Nanobody variants against Salmonella enterica exodeoxyribonuclease VIII

The starting design was a 117-residue nanobody that sat with all three CDR loops on a mostly helical face of Salmonella enterica exodeoxyribonuclease VIII. All structures and binding outcomes described here were computed predictions, not measurements.

Target sequence: MDTEKTKSLDTGTAFHCRVLEPEEFSKRFIIAPEFNRRTSAGKEEEKTFLEECARTGITVLTAEEGRKIEFMYQSVMALTECIAGEVDQ

Starting binder: EVQLVESGGGLVQPGRSLTLSCAASGSDFDRLAMGWYRQAPGKQRELVAAIRLVFIKYADSVKGRFTISRDNAKNSIYLQMNSLRPEDTALYYCARLVNITINEAYWGQGTQVTVSS

Here is the predicted structure of the unmutated complex.
């Protein structure tokens, strides 16, 4: 078993899961808030968040990754509706 | 397929309490974002409370009166509603959320809560 190849998730993999396997997306991923790493409070908030997520094994997406995935997801959903012939009048 | 079964609604007098329950089907319940939404006649559906892992969020209008909780062994969430007011009257929905910050959800059928003297 190639456990060392279970490395960092790329945005494309998470996006495909969001679109094709929405139940798995909601189980496997959590979108982190924006952390202010310039302050001690923000660094501690990030540490606490990541530790709790690691305890449960959930995969963390950064706030930026989350925004990209949702933008792409909404774009696909809009295109799918257009292709199906449903036009918002 | 996601199934959500709500219970506990009813007619109560102002100032009284109710507990709503929601049982969810499926695996990995402990990882899921779950919540309670409500919709009063003529209004949009609004968040009441959400829970994921140790993270909990409440609508301002219910803070201090309502408490969301989760029992992972029973695949269930609960909403304890204390000090009920007539403006709490609504159809209450259990929801399984894509993420707490995303309003896309699988919805239950809803359970009616009516607060009237």
């Amino acid at each position: 078993m190639d456990t060392e190849k279970t490395k960092s998730l790329d945005t494309g993999t998470a996006f495909h899961c969001r679109v094709l396997e929405p139940e798995e997306f909601s189980k496997r991923f959590i979108i982190a808030p924006e952390f202010n790493r310039r302050t001690s409070a923000g660094k501690e908030e990030e540490k606490t968040f990541l530790e709790e997520c690691a305890r449960t094994g959930i995969t963390v997406l950064t706030a930026e990754e989350g925004r990209k995935i949702e933008f792409m997801y909404q774009s696909v959903m809009a295109l799918t509706e257009c292709i199906a012939g449903e036009v918002d009048q | 397929e996601v199934q959500l079964v709500e219970s506990g609604g009813g007619l109560v007098q102002p100032g009284r309490s109710l507990t709503l329950s929601c049982a969810a089907s499926g695996s990995d319940f402990d990882r899921l974002a779950m919540g309670w939404y409500r919709q009063a006649p003529g209004k949009q559906r609004e968040l009441v409370a959400a829970i994921r892992l140790v993270f909990i969020k409440y609508a301002d209008s219910v803070k201090g009166r309502f408490t969301i909780s989760r029992d992972n062994a029973k695949n269930s969430i609960y909403l304890q509603m204390n000090s009920l007011r007539p403006e709490d009257t609504a159809l209450y929905y259990c929801a399984r959320l894509v993420n707490i910050t995303i309003n896309e959800a699988y919805w239950g059928q809803g359970t009616q809560v009516t607060v009237s003297s």

Numbering runs sequentially along each chain, without an antibody scheme. CDR1 lay against target Lys27 and Thr56, while CDR2 covered target Ile30, on a strand, and the helix bearing Phe49 and Glu52. CDR3 rested on target Phe25 and Ile31 and formed salt bridges from Arg96 to target Glu23 and from Glu104 to target Arg18. Every substitution was in the binder, and each mutant was compared with the reference, the best design up to that point.

1. Introduced together, aspartate 28 to glutamine, arginine 31 to serine and arginine 96 to glutamate gave a predicted affinity that was severely compromised. In the reference, Asp28 touched target Lys27, Arg31 hydrogen-bonded to the backbone of target Thr56, and Arg96 engaged target Glu23 and Ser26. The mutant could not be placed reliably. An acid facing target Glu23 may have been repelled, though that substitution was not tested alone.

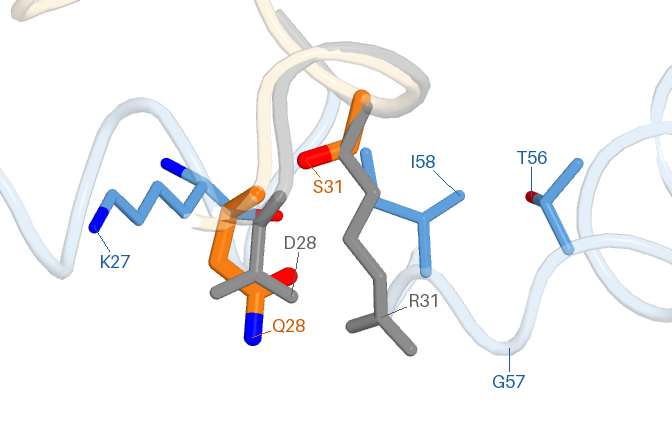
Arginine 31 to serine and aspartate 28 to glutamine, overlaid on the reference pose near target Lys27 and Thr56, with old side chains gray, new ones orange and target residues blue. Throughout, dashed lines are the polar contacts of just the one model drawn; only those that persist from model to model count as bonds in the text.

2. Changing aspartate 28 to proline, leucine 32 to phenylalanine and arginine 96 to aspartate seemed to hurt predicted binding badly. Asp28 and Leu32 had both leaned on target Lys27, and no dependable pose emerged without them. Charge reversal at position 96 was again a plausible cause, but proline could also have distorted CDR1.

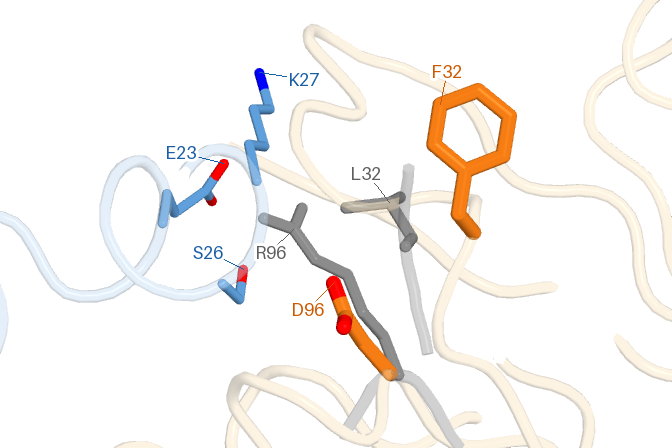
Leucine 32 to phenylalanine and arginine 96 to aspartate, overlaid on the reference pose near target Glu23, Ser26 and Lys27.

3. The model suggested that arginine 31 to tyrosine with glutamate 104 to methionine greatly hindered recognition of the target. Glu104 had paired with target Arg18 and hydrogen-bonded to target Tyr73, roles that suit methionine poorly. With the new pose uncertain, this loss could not be separated from that of Arg31.

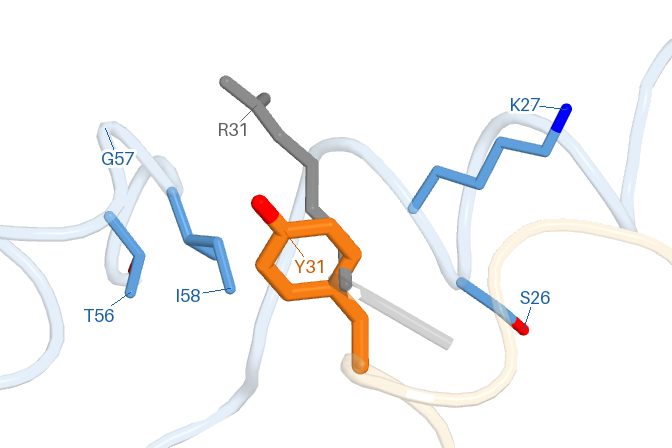
Arginine 31 to tyrosine beside target Lys27, Thr56 and Ile58.

4. With leucine 53 to isoleucine, arginine 96 to tyrosine and asparagine 99 to leucine, the binder's predicted hold loosened sharply. Leu53 had rested on target Glu52 and Thr56, and Asn99 had bonded to the backbone of target Ile31. No trustworthy complex resulted, perhaps because CDR3 gave up both a charge and a polar amide.

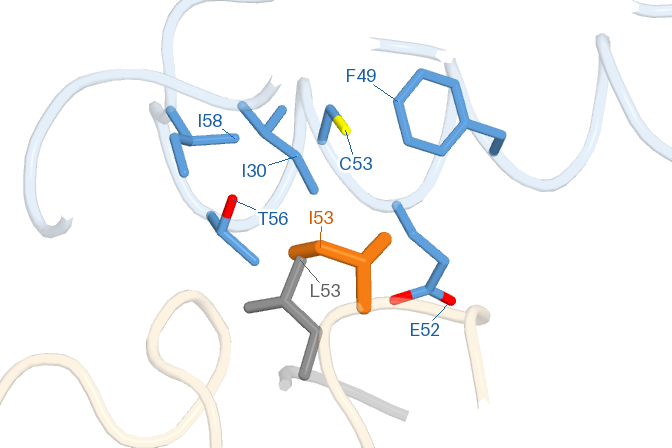
Leucine 53 to isoleucine beside target Ile30, Glu52 and Thr56.

5. Leucine 32 to serine and arginine 52 to isoleucine together gave a lower computed affinity. Arg52 in CDR2 had hydrogen-bonded to the target backbone at Ser26 and Phe29. An isoleucine side chain cannot do that, and serine offers target Lys27 little packing surface, but there was no reliable pose in which to check either explanation.

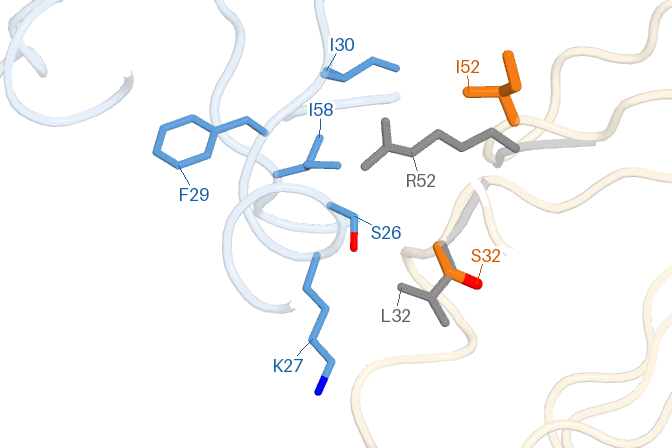
Arginine 52 to isoleucine and leucine 32 to serine, overlaid on the reference pose near target Ser26, Lys27 and Phe29.

6. The leucine 32 to glutamate change alone seemed to hurt modelled binding severely. An acid might look a natural partner for target Lys27, yet the mutant found no convincing position. Leucine probably supplied nonpolar packing against the lysine, in a place where a carboxylate would be costly to bury.

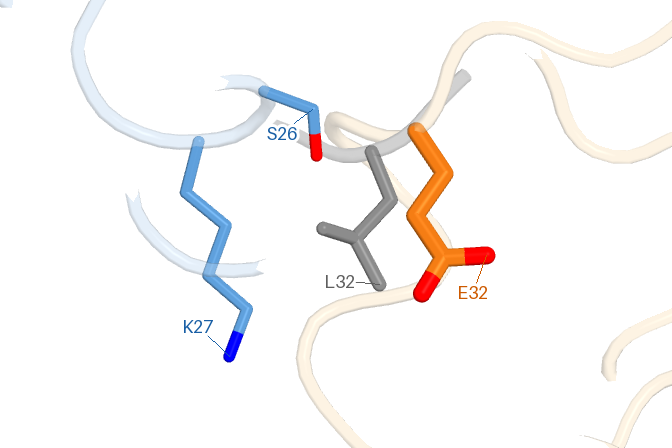
Leucine 32 to glutamate beside target Ser26 and Lys27.

7. The model suggested that leucine 53 to tyrosine, leucine 97 to tyrosine and valine 98 to arginine strongly hindered recognition. Leu97 had only grazed target Ser26, whereas Val98 sat against target Arg18 and Phe25. The new contacts were unresolved, leaving crowding by larger side chains and repulsion from target Arg18 as possibilities.

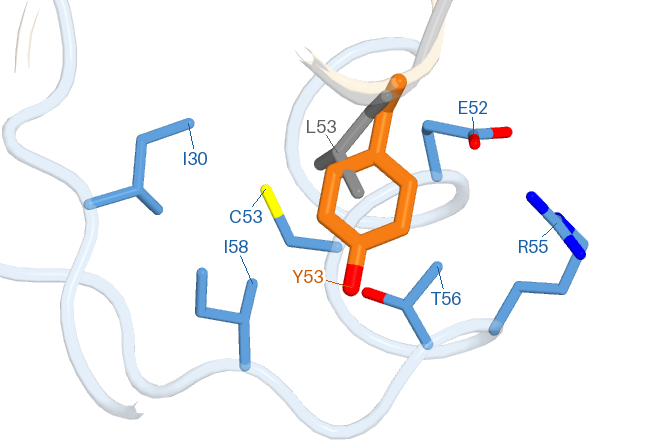
Leucine 53 to tyrosine, overlaid on the reference pose near target Ile30, Glu52 and Thr56.

8. With glutamate 104 to tyrosine alone, the computed hold on the target became far looser. No credible pose remained, and a neutral ring cannot replace the salt bridge to target Arg18. Together with mutant 3, this suggested that the charge pair anchored CDR3.

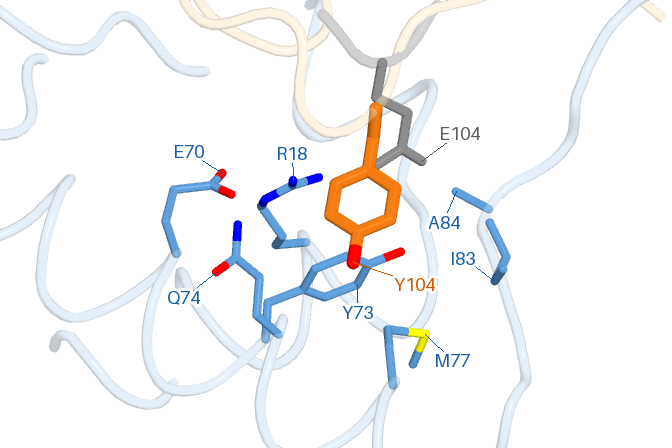
Glutamate 104 to tyrosine beside target Arg18, Glu70 and Tyr73.

9. Introduced into the binder, arginine 52 to tyrosine, phenylalanine 55 to glycine and arginine 96 to methionine gave a much poorer predicted affinity. Phe55 had covered target Ile30, Phe49 and Glu52. The mutant's placement was uncertain, but losing that packing along with the polar contacts of both arginines probably undermined CDR2 and CDR3 at once.

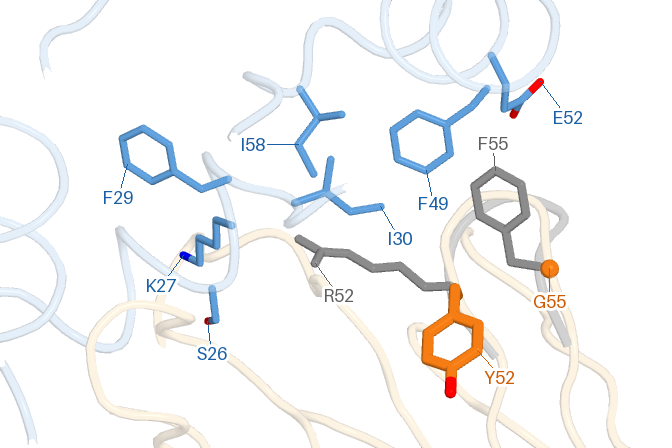
Arginine 52 to tyrosine and phenylalanine 55 to glycine, overlaid on the reference pose near target Phe29, Ile30 and Phe49.

10. Changing aspartate 30 to glutamate and phenylalanine 55 to leucine seemed to help predicted binding. Asp30 had lacked a stable partner, whereas the longer Glu30 formed a salt bridge with target Arg55 and touched target Thr56, despite lying near the like charge of target Glu52. Leu55 settled against target Pro33 and Phe49. Ser27 lost its hydrogen bond to target Lys27, and Leu53 left target Th56. Either substitution could have supplied the gain, and both were carried forward in the new reference.

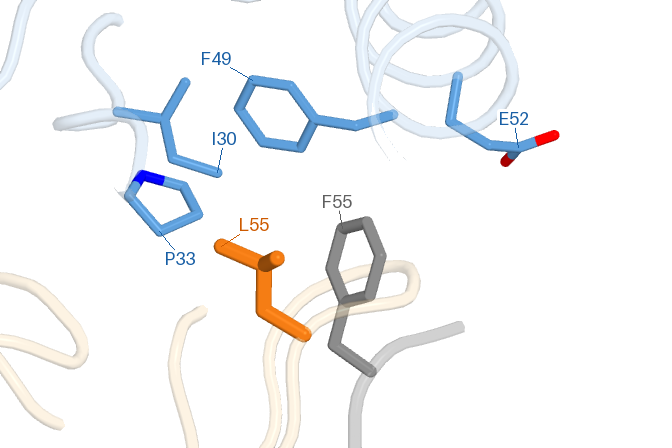
Phenylalanine 55 to leucine beside target Ile30, Pro33 and Phe49.

11. The model suggested that serine 27 to threonine, asparagine 99 to tyrosine and glutamate 104 to aspartate hindered recognition. Tyr99 traded the backbone bond at target Ile31 for contacts with target Arg18, Phe25 and Glu70, while neither Thr27 nor Asp104 kept a lasting contact. Aspartate retained the charge but was apparently too short to reach target Arg18, which may explain part of the decline.

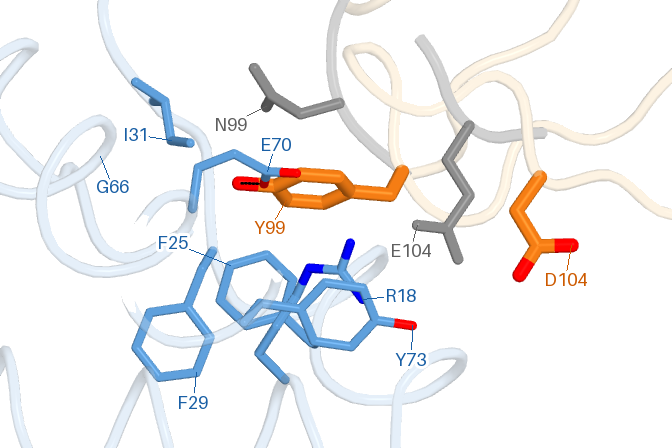
Asparagine 99 to tyrosine and glutamate 104 to aspartate beside target Arg18, Phe25, Ile31 and Glu70.

12. With valine 98 to aspartate, the binder's modelled hold loosened. Asp98 gained a salt bridge to target Arg18 but gave up the packing against target Phe25. Although neighbouring Asn99 and Ile100 picked up contacts, Arg96 lost its hydrogen bonds to target Glu23 and Ser26. Nonpolar packing appeared to be worth more here than another charge pair.

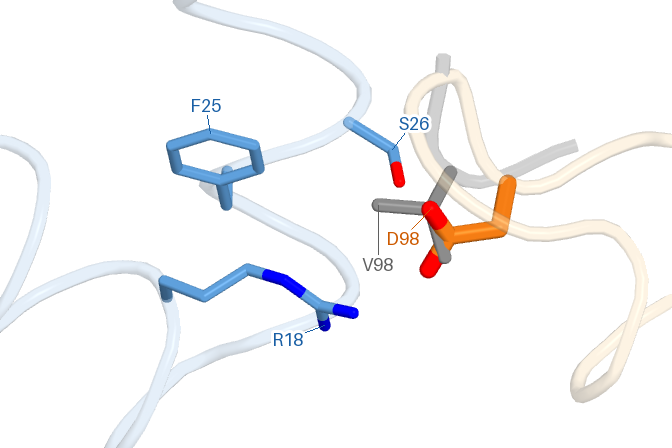
Valine 98 to aspartate beside target Arg18, Phe25 and Ser26.

13. Introduced alone, arginine 52 to glutamine gave an improved predicted affinity. Gln52 kept the backbone bond to target Phe29 and the contact with target Ile30, losing the bond to target Ser26. Leu53 and Leu55 now also reached target Ile30, and Val54 met target Glu52, so the smaller side chain may have let CDR2 sit closer. This mutant became the reference.

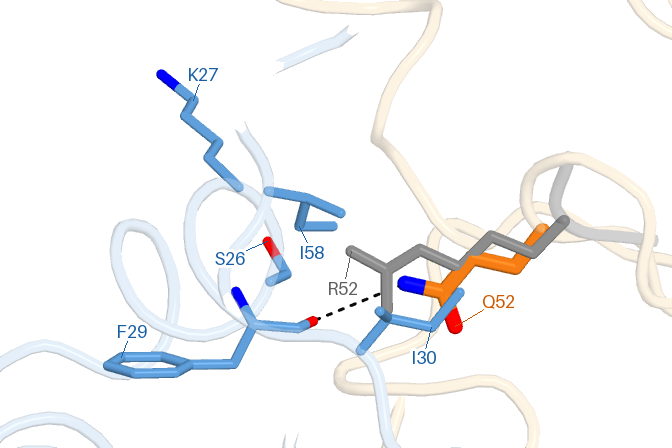
Arginine 52 to glutamine beside target Ser26, Phe29 and Ile30.

14. Changing aspartate 28 to histidine, arginine 31 to tryptophan and isoleucine 102 to lysine seemed to hurt computed binding greatly. Arg31 had bonded to the target backbone at Lys27 and Thr56, and Ile102 had lain on target Ile31 and Glu70. The model could not position this mutant with confidence. A bulky ring in CDR1 or a charge beside target Ile31 might have been responsible.

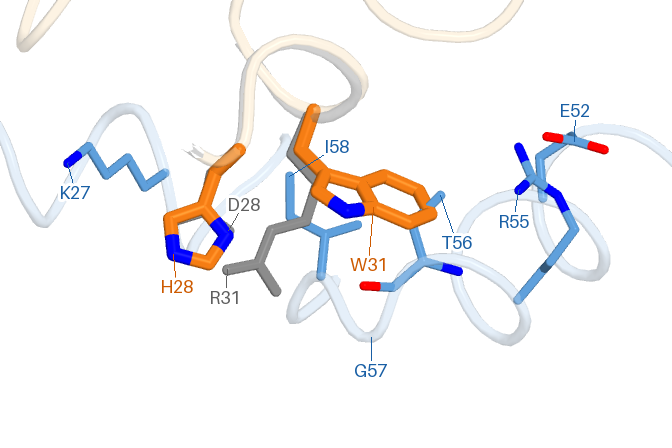
Arginine 31 to tryptophan and aspartate 28 to histidine, overlaid on the reference pose near target Lys27, Thr56 and Ile58.

15. The model suggested that arginine 31 to lysine, valine 98 to isoleucine and asparagine 99 to glutamine enhanced recognition. Ile98 kept valine's contacts and added target Pro22. Gln99 bonded to the target backbone at Ile31 as well as Phe29, and its packing spread to target Phe25 and Ile30. Lys31 kept only a contact with target Thr56, and Gln52 lost its backbone bond. The fuller CDR3 fit plausibly outweighed these losses, though no substitution was isolated. All three entered the reference.

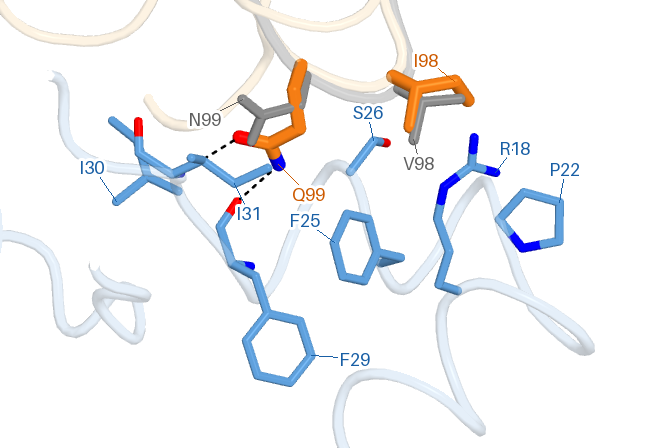
Asparagine 99 to glutamine and valine 98 to isoleucine beside target Pro22, Phe25, Phe29 and Ile31.

16. With glutamate 30 to histidine, glutamine 52 to lysine and tyrosine 106 to lysine, the predicted hold was essentially unchanged. His30 gave up the salt bridge to target Arg55, while Lys52 bonded to the target backbone at Ser26 and Phe29, and Lys106 replaced packing against target Glu23 with a salt bridge. Gains and losses may have cancelled, and the reference was retained.

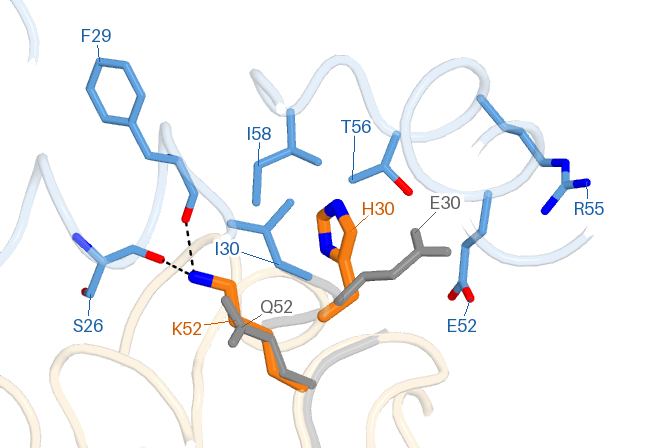
Glutamine 52 to lysine and glutamate 30 to histidine beside target Ser26, Phe29, Arg55 and Thr56.

The best design was mutant 15, which differed from the start by carrying Glu30, Lys31, Gln52, Leu55, Ile98 and Gln99. It was predicted to bind far better than the starting design, with moderate confidence in the modelled interface.

Final binder: EVQLVESGGGLVQPGRSLTLSCAASGSDFEKLAMGWYRQAPGKQRELVAAIQLVLIKYADSVKGRFTISRDNAKNSIYLQMNSLRPEDTALYYCARLIQITINEAYWGQGTQVTVSS

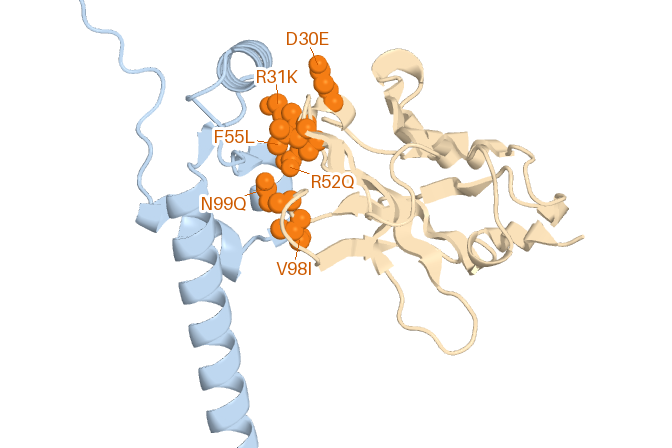
The whole final complex, with the target pale blue, the binder pale orange and the side chains that differ from the start as orange spheres.

The predictions favored aliphatic side chains on the target's nonpolar surface: Leu53, Val54 and Leu55 around target Ile30, Pro33 and Phe49, Ile98 on target Pro22 and Phe25, and Ile102 on target Ile31. Along the target strand they preferred glutamine to arginine at binder position 52, and the best design used Gln99 to reach the backbone. Around this core, Glu104 paired with target Arg18, Glu30 with target Arg55, and Arg96 hydrogen-bonded to target Glu23 and Ser26. Single substitutions argued against an acid at binder position 32 or 98, even beside a positive target residue, and against tyrosine at 104. Less directly, combined substitutions argued against replacing Arg96, shortening Glu104 or placing a large aromatic residue at binder position 31.